Mutational analysis of a nanobody designed against a YbaB/EbfC family protein

The target is a DNA-binding protein of the YbaB/EbfC family from Pseudonocardiaceae.

Target sequence: MQNGTDDHDLGEMRETYERLADGIRKFRDELTDMRVTADSADGLVSATVSGRGELVELHIDPRVFHAPDSRRLAEQIMGTIRFAAGCARQDVFELAKPFLPPDAEIDRTDVDFDPSLHQLDRALGRTR

Starting nanobody (VHH) sequence: QVQLQESGGGLVQAGGSLRLSCAASERTSSRYVVGWFRQGPGKEREFAAAILWKYGFTYYADSVKGRFTISRDNDKNTVYLQMNSLKPDDTAVYYCAAVNRGYKYVGGRPSAYDYWGQGTQVTVSS

Predicted starting complex, target first:
Amino acid sequence: MQNGTDDHDLGEMRETYERLADGIRKFRDELTDMRVTADSADGLVSATVSGRGELVELHIDPRVFHAPDSRRLAEQIMGTIRFAAGCARQDVFELAKPFLPPDAEIDRTDVDFDPSLHQLDRALGRTR
Amino acid sequence: QVQLQESGGGLVQAGGSLRLSCAASERTSSRYVVGWFRQGPGKEREFAAAILWKYGFTYYADSVKGRFTISRDNDKNTVYLQMNSLKPDDTAVYYCAAVNRGYKYVGGRPSAYDYWGQGTQVTVSS
């Protein structure tokens, strides 16, 4: 029986793994529940997206139809969704950072898979 | 308590350019959104542009798209609005605004922003 460095190292690894697993579970729950709402510039269009990038709500103020312009309305909708999605992507990346390499970049990260892949690489001793 | 200070306003001829600056008194959070709004004579305050501070995502009103560019300098805690091809209709008081840390709602409405600067006058002569 070794009571030295090997037992201490395993105890530290187990505690670290349990903290990270709890954190990943919390991250998953926050991602599922996240809602980001953005308005168009004139405030007549509102879009809500989830942390997974899905449009979950769209509101169009009836005043839009007083002077109808379907092309402009479509542009407002798309722009509002992009703004909400940009905010959501930023928030998701910040939530994922503890489970990513320290040099992770938002433009090069798949937040659906890279947190889990990084944790696996660490567990297998392939990276820090 | 974030304090915002705009600068760079002034008088310019149509077709000219100006760069506005918005300095923040405290370091921003990762969820910090900074926007520029403007209020022309006899008009309501309207959205011009916004930037998501940390990663630089931008959003523009149609009336300024292609002519205005919003950017930031993380080291100086400052947001810029580069305004090119200015028109007399761009004459307004320009306000810098910011969203409170942790807010899950952002938008083009002034009510979405918690902190406001004093404003800087931009006048475009024909």

The site on the target comprises a strand (Arg35 to Asp39), the loop after it (Ser40 to Gly43), a helical surface running from Glu75 to Lys97, and the loop residues Ile106 and Asp107. Both chains are numbered sequentially, without an antibody numbering scheme. All structures and outcomes here are computed rather than measured, with each design judged at its predicted interface. Each mutant is made from the running best and compared with it, beginning with the starting nanobody, which has no reliably predicted position on the target.

1. Mutating Leu52 to Met in CDR2 gives a poorer predicted binder. A branched hydrophobic side chain becomes a longer, more flexible one, but neither version is placed on the target with confidence, so contacts cannot explain the difference. Leu52 stays.

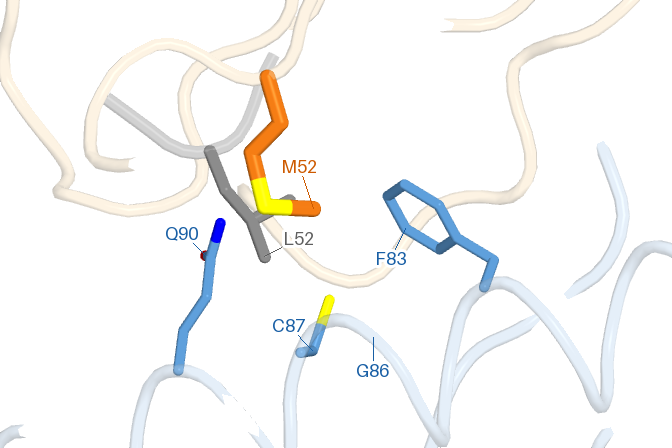
Leu52 to Met, with the old side chain in gray, the new one in orange, and target Phe83, Gly86, Cys87 and Gln90 in blue. In every panel, a dashed line is a polar contact in that particular model; the text goes by what most predictions agree on, which may be fewer bonds.

2. With Lys104 changed to Leu in CDR3, the mutant underperforms in silico. Exchanging a positive charge for a hydrophobic group leaves the binding mode as uncertain as before, and no particular interaction can be blamed. The starting design remains the running best.

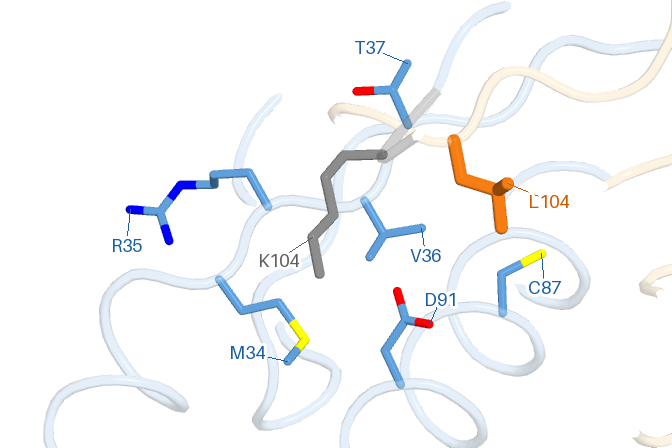
Lys104 to Leu, shown with target Met34 to Thr37, Cys87 and Asp91.

3. Tyr32 to His in CDR1 and Gly108 to Leu in CDR3 together yield a better predicted binder. The nanobody now takes a defined position, in which His32 hydrogen-bonds to target Asp91 and Leu108 rests against target Ala41 and Phe83. Histidine offers the carboxylate a compact polar partner, while leucine supplies a nonpolar surface between loop and helix that glycine lacks. Either mutation could be responsible, and both are carried forward.

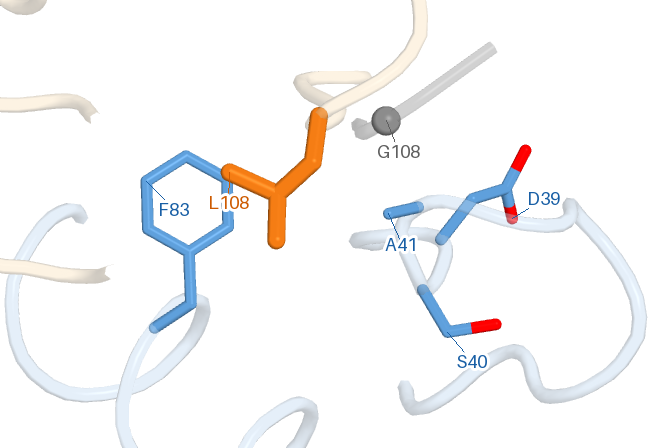
Gly108 to Leu, shown with target Asp39, Ser40, Ala41 and Phe83.

4. The mutant carrying Tyr103 to Arg in CDR3 outperforms the running best in silico. Both side chains only graze target Val36 and Asp91, so direct contacts do not explain the gain, although a positive charge may suit the nearby aspartate. Elsewhere, binder His32 gains packing against target Cys87 and Gln90. Binder Tyr55 meets target Gly86, while giving up its packing on Phe93 and its hydrogen bond to Glu94. Arg103 is retained.

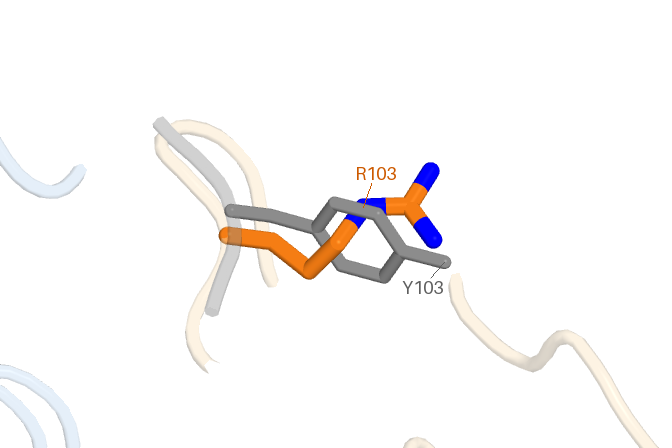
Tyr103 to Arg, with no target residue near enough to be drawn.

5. Changing Gly107 to Asn in CDR3 produces a better predicted binder. Glycine only brushes target Asp39 and Phe83, whereas asparagine packs against Asp39 and may steady the loop by restricting its backbone. CDR1 contacts change as well: binder Arg31 forms a salt bridge with target Asp91, and binder Ser30 gains a backbone hydrogen bond to target Gln90 and packing against Glu94. Binder His32 loses its packing on target Cys87 and its hydrogen bonding to Gln90. This mutant becomes the running best.

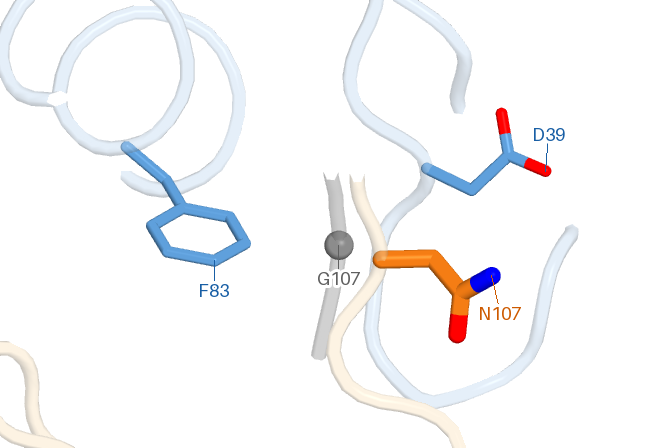
Gly107 to Asn, shown with target Asp39 and Phe83.

6. Arg31 to Tyr in CDR1 makes a much poorer predicted binder. Arginine forms a salt bridge with target Asp91 that neutral tyrosine cannot reproduce, and the mutant can no longer be placed reliably. Charge pairing here probably helps to orient the nanobody, and Arg31 is kept.

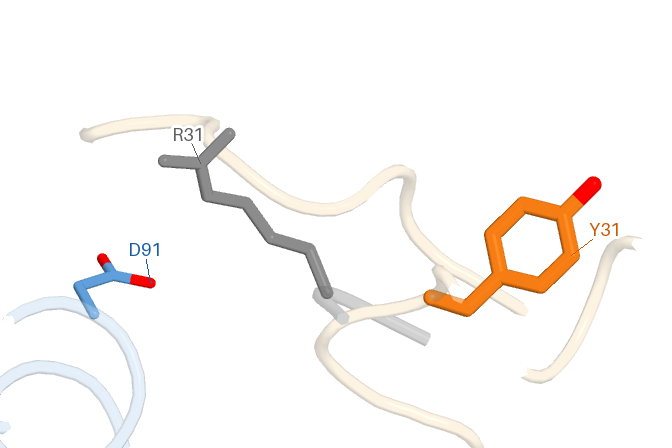
Arg31 to Tyr, shown with target Asp91.

7. When Val106 is mutated to Met in CDR3, the design underperforms by a wide margin in silico. Valine pairs its backbone with those of target Thr37 and Asp39, as neighbouring strands do in a sheet, and packs against Ala38, Phe83 and Cys87. Methionine loses the Asp39 bond and the Ala38 packing, while binder Arg101 loses its hold on target Cys87. Valine's β-branched shape favors an extended backbone and plausibly suits this pairing better. The mutation is discarded.

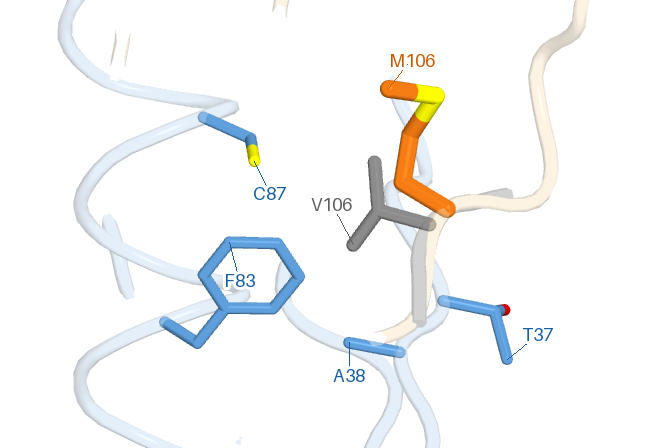
Val106 to Met, shown with target Thr37, Ala38, Phe83 and Cys87.

8. A far poorer predicted binder results from Lys104 to Tyr in CDR3. In the running best, Lys104 makes a backbone-to-backbone hydrogen bond with target Thr37, whereas the mutant has no dependable binding mode. Tyrosine has the same backbone groups, so that contact alone does not explain the loss. The side chain may influence the conformation of the loop. Lys104 stays.

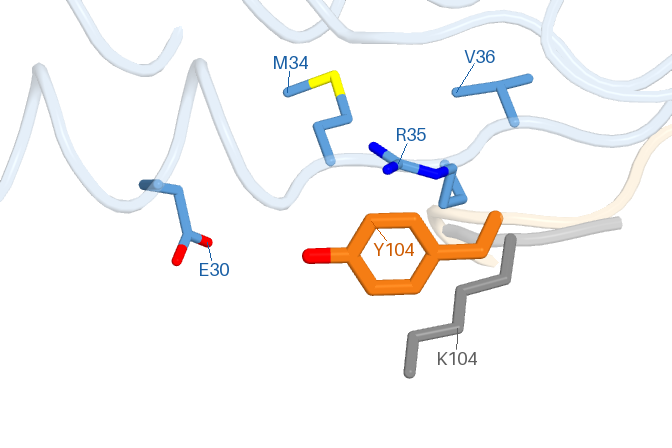
Lys104 to Tyr, shown with target Glu30, Met34, Arg35 and Val36.

9. Combining Arg31 to Tyr with Lys104 to Tyr gives a mutant that strongly underperforms in silico. The original residues provide the salt bridge to target Asp91 and a backbone bond to Thr37, and without them the placement is again uncertain. Each mutation is damaging alone, and there is no sign that one rescues the other. Neither is adopted.

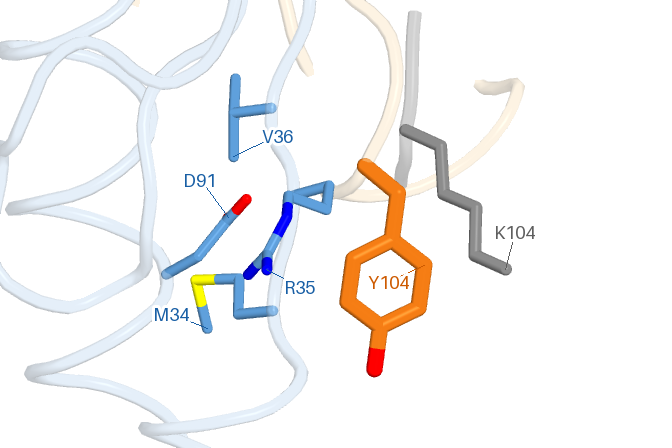
Lys104 to Tyr in the double mutant, shown with target Met34, Arg35, Val36 and Asp91.

10. Tyr105 to Trp and Val106 to Trp, adjacent in CDR3, make a much poorer predicted binder. Trp105 still lies against target Thr37 and Asp39 but, lacking tyrosine's hydroxyl, makes no hydrogen bond to Asp39. Trp106 preserves valine's backbone pairing and packing partners. Further away, binder Ser30 loses packing on target Glu94, and hydrogen bonds from binder Tyr55 to target Gln90 and from binder Arg101 to target Cys87 disappear. The larger rings may disturb the overall fit, though their effects cannot be separated. Both are rejected.

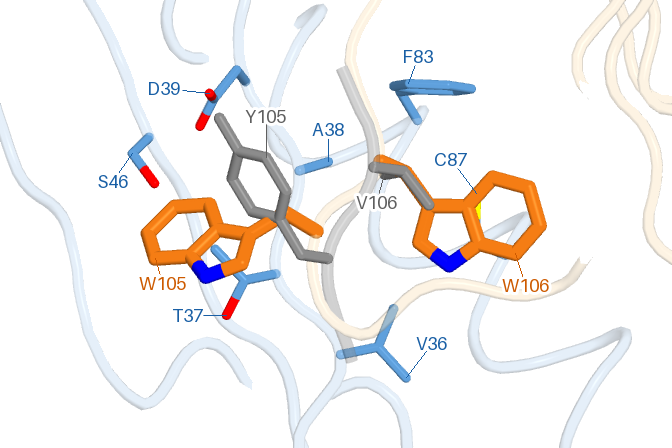
Tyr105 to Trp and Val106 to Trp, shown with target Val36 to Asp39, Phe83 and Cys87.

11. The Tyr59 to Leu mutant, altered in CDR2, underperforms in silico. Tyrosine packs against target Arg82 and Phe83 and hydrogen-bonds to the Arg82 backbone. Leucine contacts target Gly79 and Phe83 but no longer engages Arg82, and the backbone bond from binder Tyr55 to target Gln90 is also lost. Hydrophobic contact alone appears an incomplete substitute for a ring with a polar tip, and Tyr59 remains.

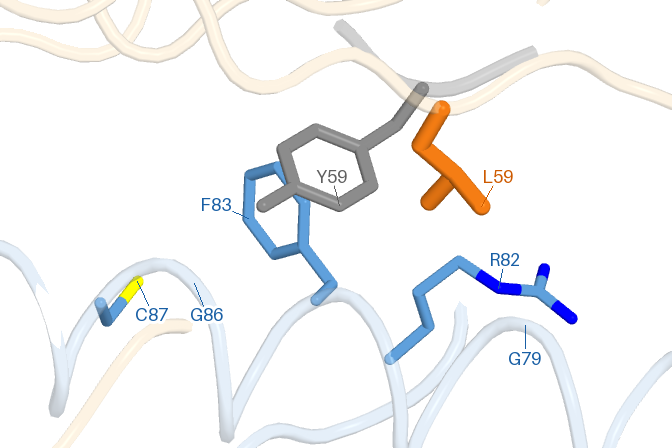
Tyr59 to Leu, shown with target Gly79, Arg82, Phe83, Gly86 and Cys87.

12. With Phe57 to Ile in CDR2 and Arg109 to Lys in CDR3, the nanobody is a far poorer predicted binder. Phenylalanine covers target Gly86, Arg89, Gln90 and Ile106, of which isoleucine reaches only Gly86. Lys109 keeps arginine's contact with target Gly43 and adds Ala41. Binder Leu52 also leaves target Gly86, and binder Tyr55 and Tyr59 lose their bonds to target Gln90 and Arg82, respectively. The thinner CDR2 contacts suggest a cost for removing the ring, but neither mutation is tested alone. The running best is unchanged.

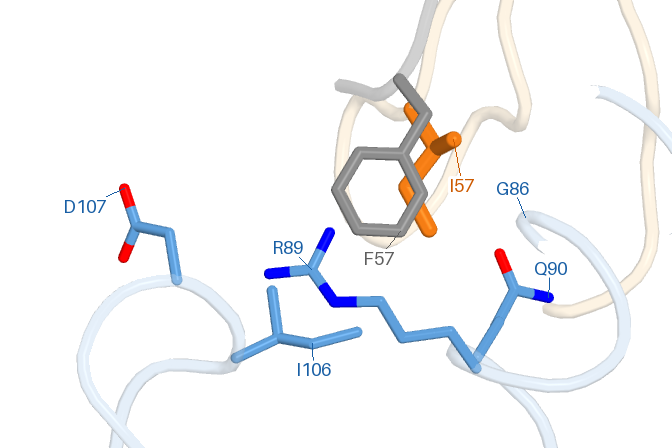
Phe57 to Ile, shown with target Gly86, Arg89, Gln90, Ile106 and Asp107.

13. Mutation of Lys54 to Asn in CDR2 leaves a poorer predicted binder. Lysine forms a salt bridge with target Glu94 while lying near the like-charged Lys97, and the shorter, neutral asparagine makes no consistent contact. Binder Tyr59 gains packing on target Gly79, but binder Ser30, Leu52 and Tyr55 lose interactions with the helix. The salt bridge thus seems worth the neighbouring repulsion, and Lys54 is kept.

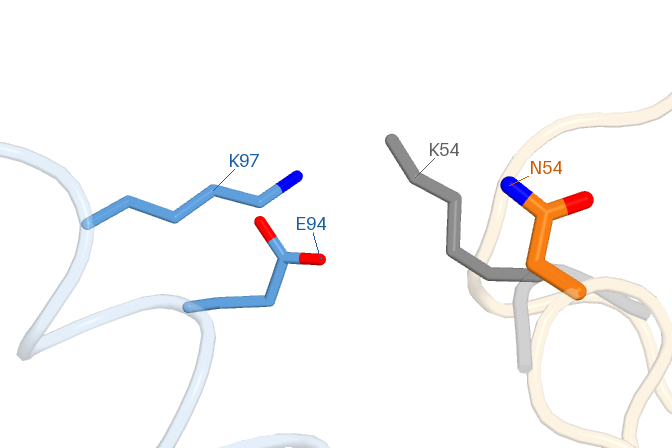
Lys54 to Asn, shown with target Glu94 and Lys97.

14. Tyr55 to Lys in CDR2 underperforms severely in silico. Tyrosine lies against target Gln90, Phe93, Glu94 and Ile106, hydrogen-bonds to Glu94 and Lys97, and bonds to Gln90 through its backbone. Lysine holds no stable contact, the nanobody shifts on the target, and binder Phe57 parts from target Gln90. A flexible, charged chain presumably cannot replace a broad ring on this partly hydrophobic surface. The mutation is dropped.

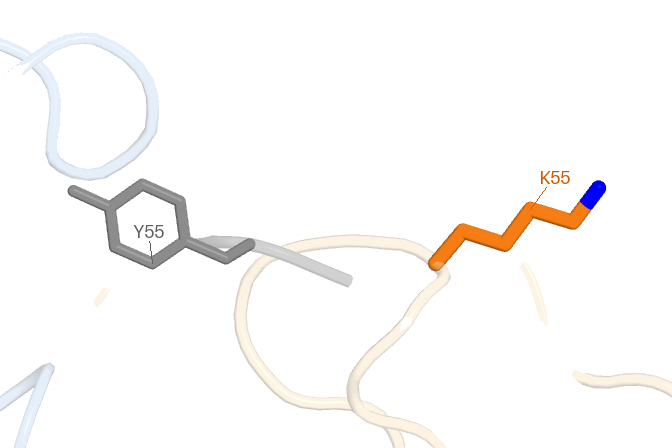
Tyr55 to Lys, with the old binder superimposed on the new pose and no target residue near enough to be drawn.

15. Changing Val106 to Pro in CDR3 gives a poorer predicted binder. Backbone pairing with target Thr37 and Asp39 disappears, and only a marginal contact with Phe83 remains, as might be expected of a constrained residue without an amide hydrogen. Binder Leu52, Tyr55 and Tyr59 also lose interactions. Binder Tyr105 finds new contacts with target Cys87 and Gln90, which may soften the loss. Val106 stays.

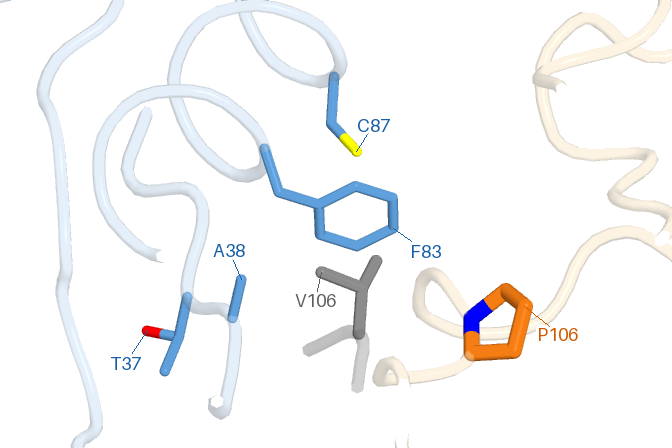
Val106 to Pro, shown with target Thr37, Ala38, Phe83 and Cys87.

16. The Val106 to Tyr mutant underperforms the running best in silico. Tyrosine retains the backbone pairing and the packing on target Phe83 and Cys87, but contacts Val36 in place of Ala38. In CDR1, His32 regains contacts with target Cys87 and Gln90, while binder Ser30 loses its interactions and Arg31 its salt bridge. Methionine, proline and tyrosine all forfeit the contact with target Ala38, yet tyrosine costs less than the smaller methionine, suggesting that shape matters more than size alone. Valine is retained.

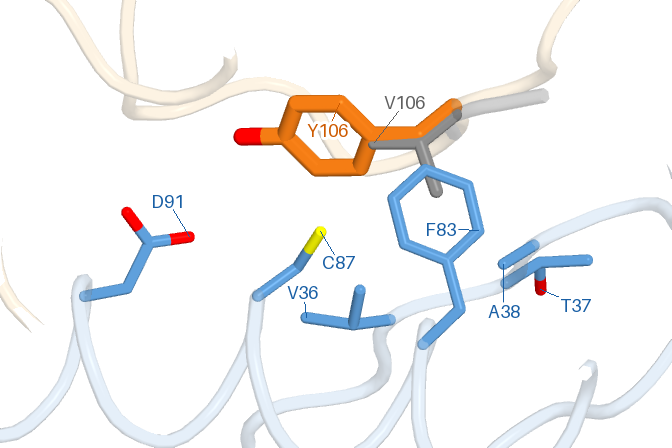
Val106 to Tyr, shown with target Val36, Thr37, Ala38, Phe83, Cys87 and Asp91.

17. Tyr55 to His in CDR2 yields a much poorer predicted binder. Histidine still packs against target Gln90, Phe93 and Ile106 and hydrogen-bonds to Glu94. It lacks the bond to Lys97, the backbone bond to Gln90 and the packing on Glu94, which binder Ser30 also loses. Taken with the lysine mutant, this suggests that the position depends on tyrosine's reach and hydroxyl as well as on its ring. The mutation is not kept.

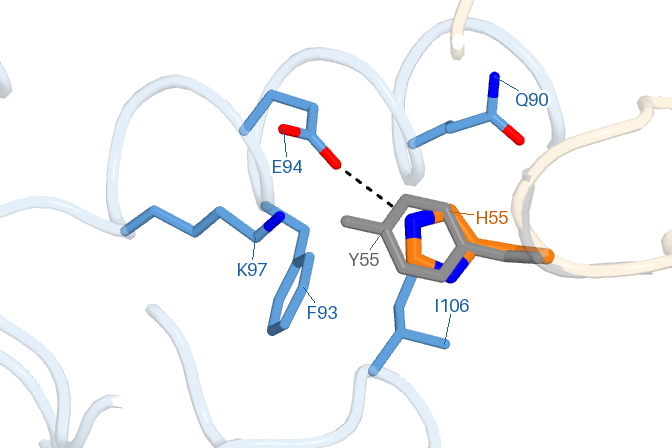
Tyr55 to His, shown with target Gln90, Phe93, Glu94, Lys97 and Ile106.

The best design overall is mutant 5, which carries Tyr32 to His, Tyr103 to Arg, Gly107 to Asn and Gly108 to Leu. It is a far better predicted binder than the starting nanobody, although its interface is modelled with only moderate confidence.

Final sequence: QVQLQESGGGLVQAGGSLRLSCAASERTSSRHVVGWFRQGPGKEREFAAAILWKYGFTYYADSVKGRFTISRDNDKNTVYLQMNSLKPDDTAVYYCAAVNRGRKYVNLRPSAYDYWGQGTQVTVSS

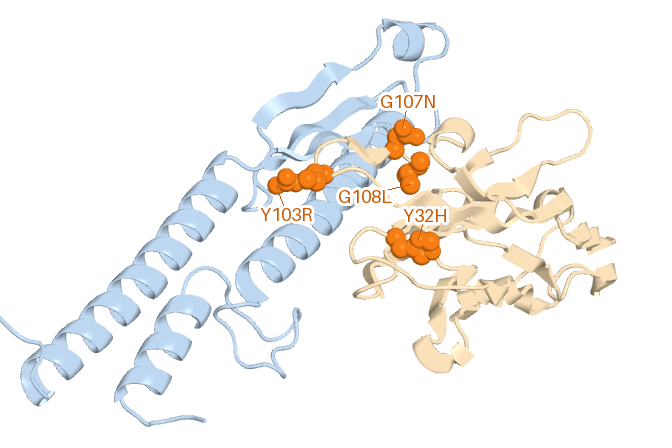
The final complex, with the target in pale blue, the binder in pale orange and the side chains that differ from the start as orange spheres.

The predictions favor a binder that engages the target's strand and helix together. Along the strand, CDR3 positions 104 and 106 supply backbone pairing, with lysine and valine the best of the residues tried, while Tyr105 hydrogen-bonds to target Asp39. Asparagine is preferred to glycine at binder position 107, and arginine to tyrosine at 103, the latter for unclear reasons. Hydrophobic Leu108, against target Ala41 and Phe83, is favored jointly with His32.

Along the helix, the predictions favor aromatic CDR2 residues: tyrosines at 55 and 59 that both pack and hydrogen-bond, and probably phenylalanine at 57, beside the aliphatic Leu52. They also favor positive charges opposite the target's acids, with binder Arg31 and Arg101 facing Asp91 and binder Lys54 facing Glu94. They disfavor neutral replacements at binder positions 31, 54 and 104, shrinking or removing the CDR2 rings, and exchanging Val106 for a longer side chain or for proline.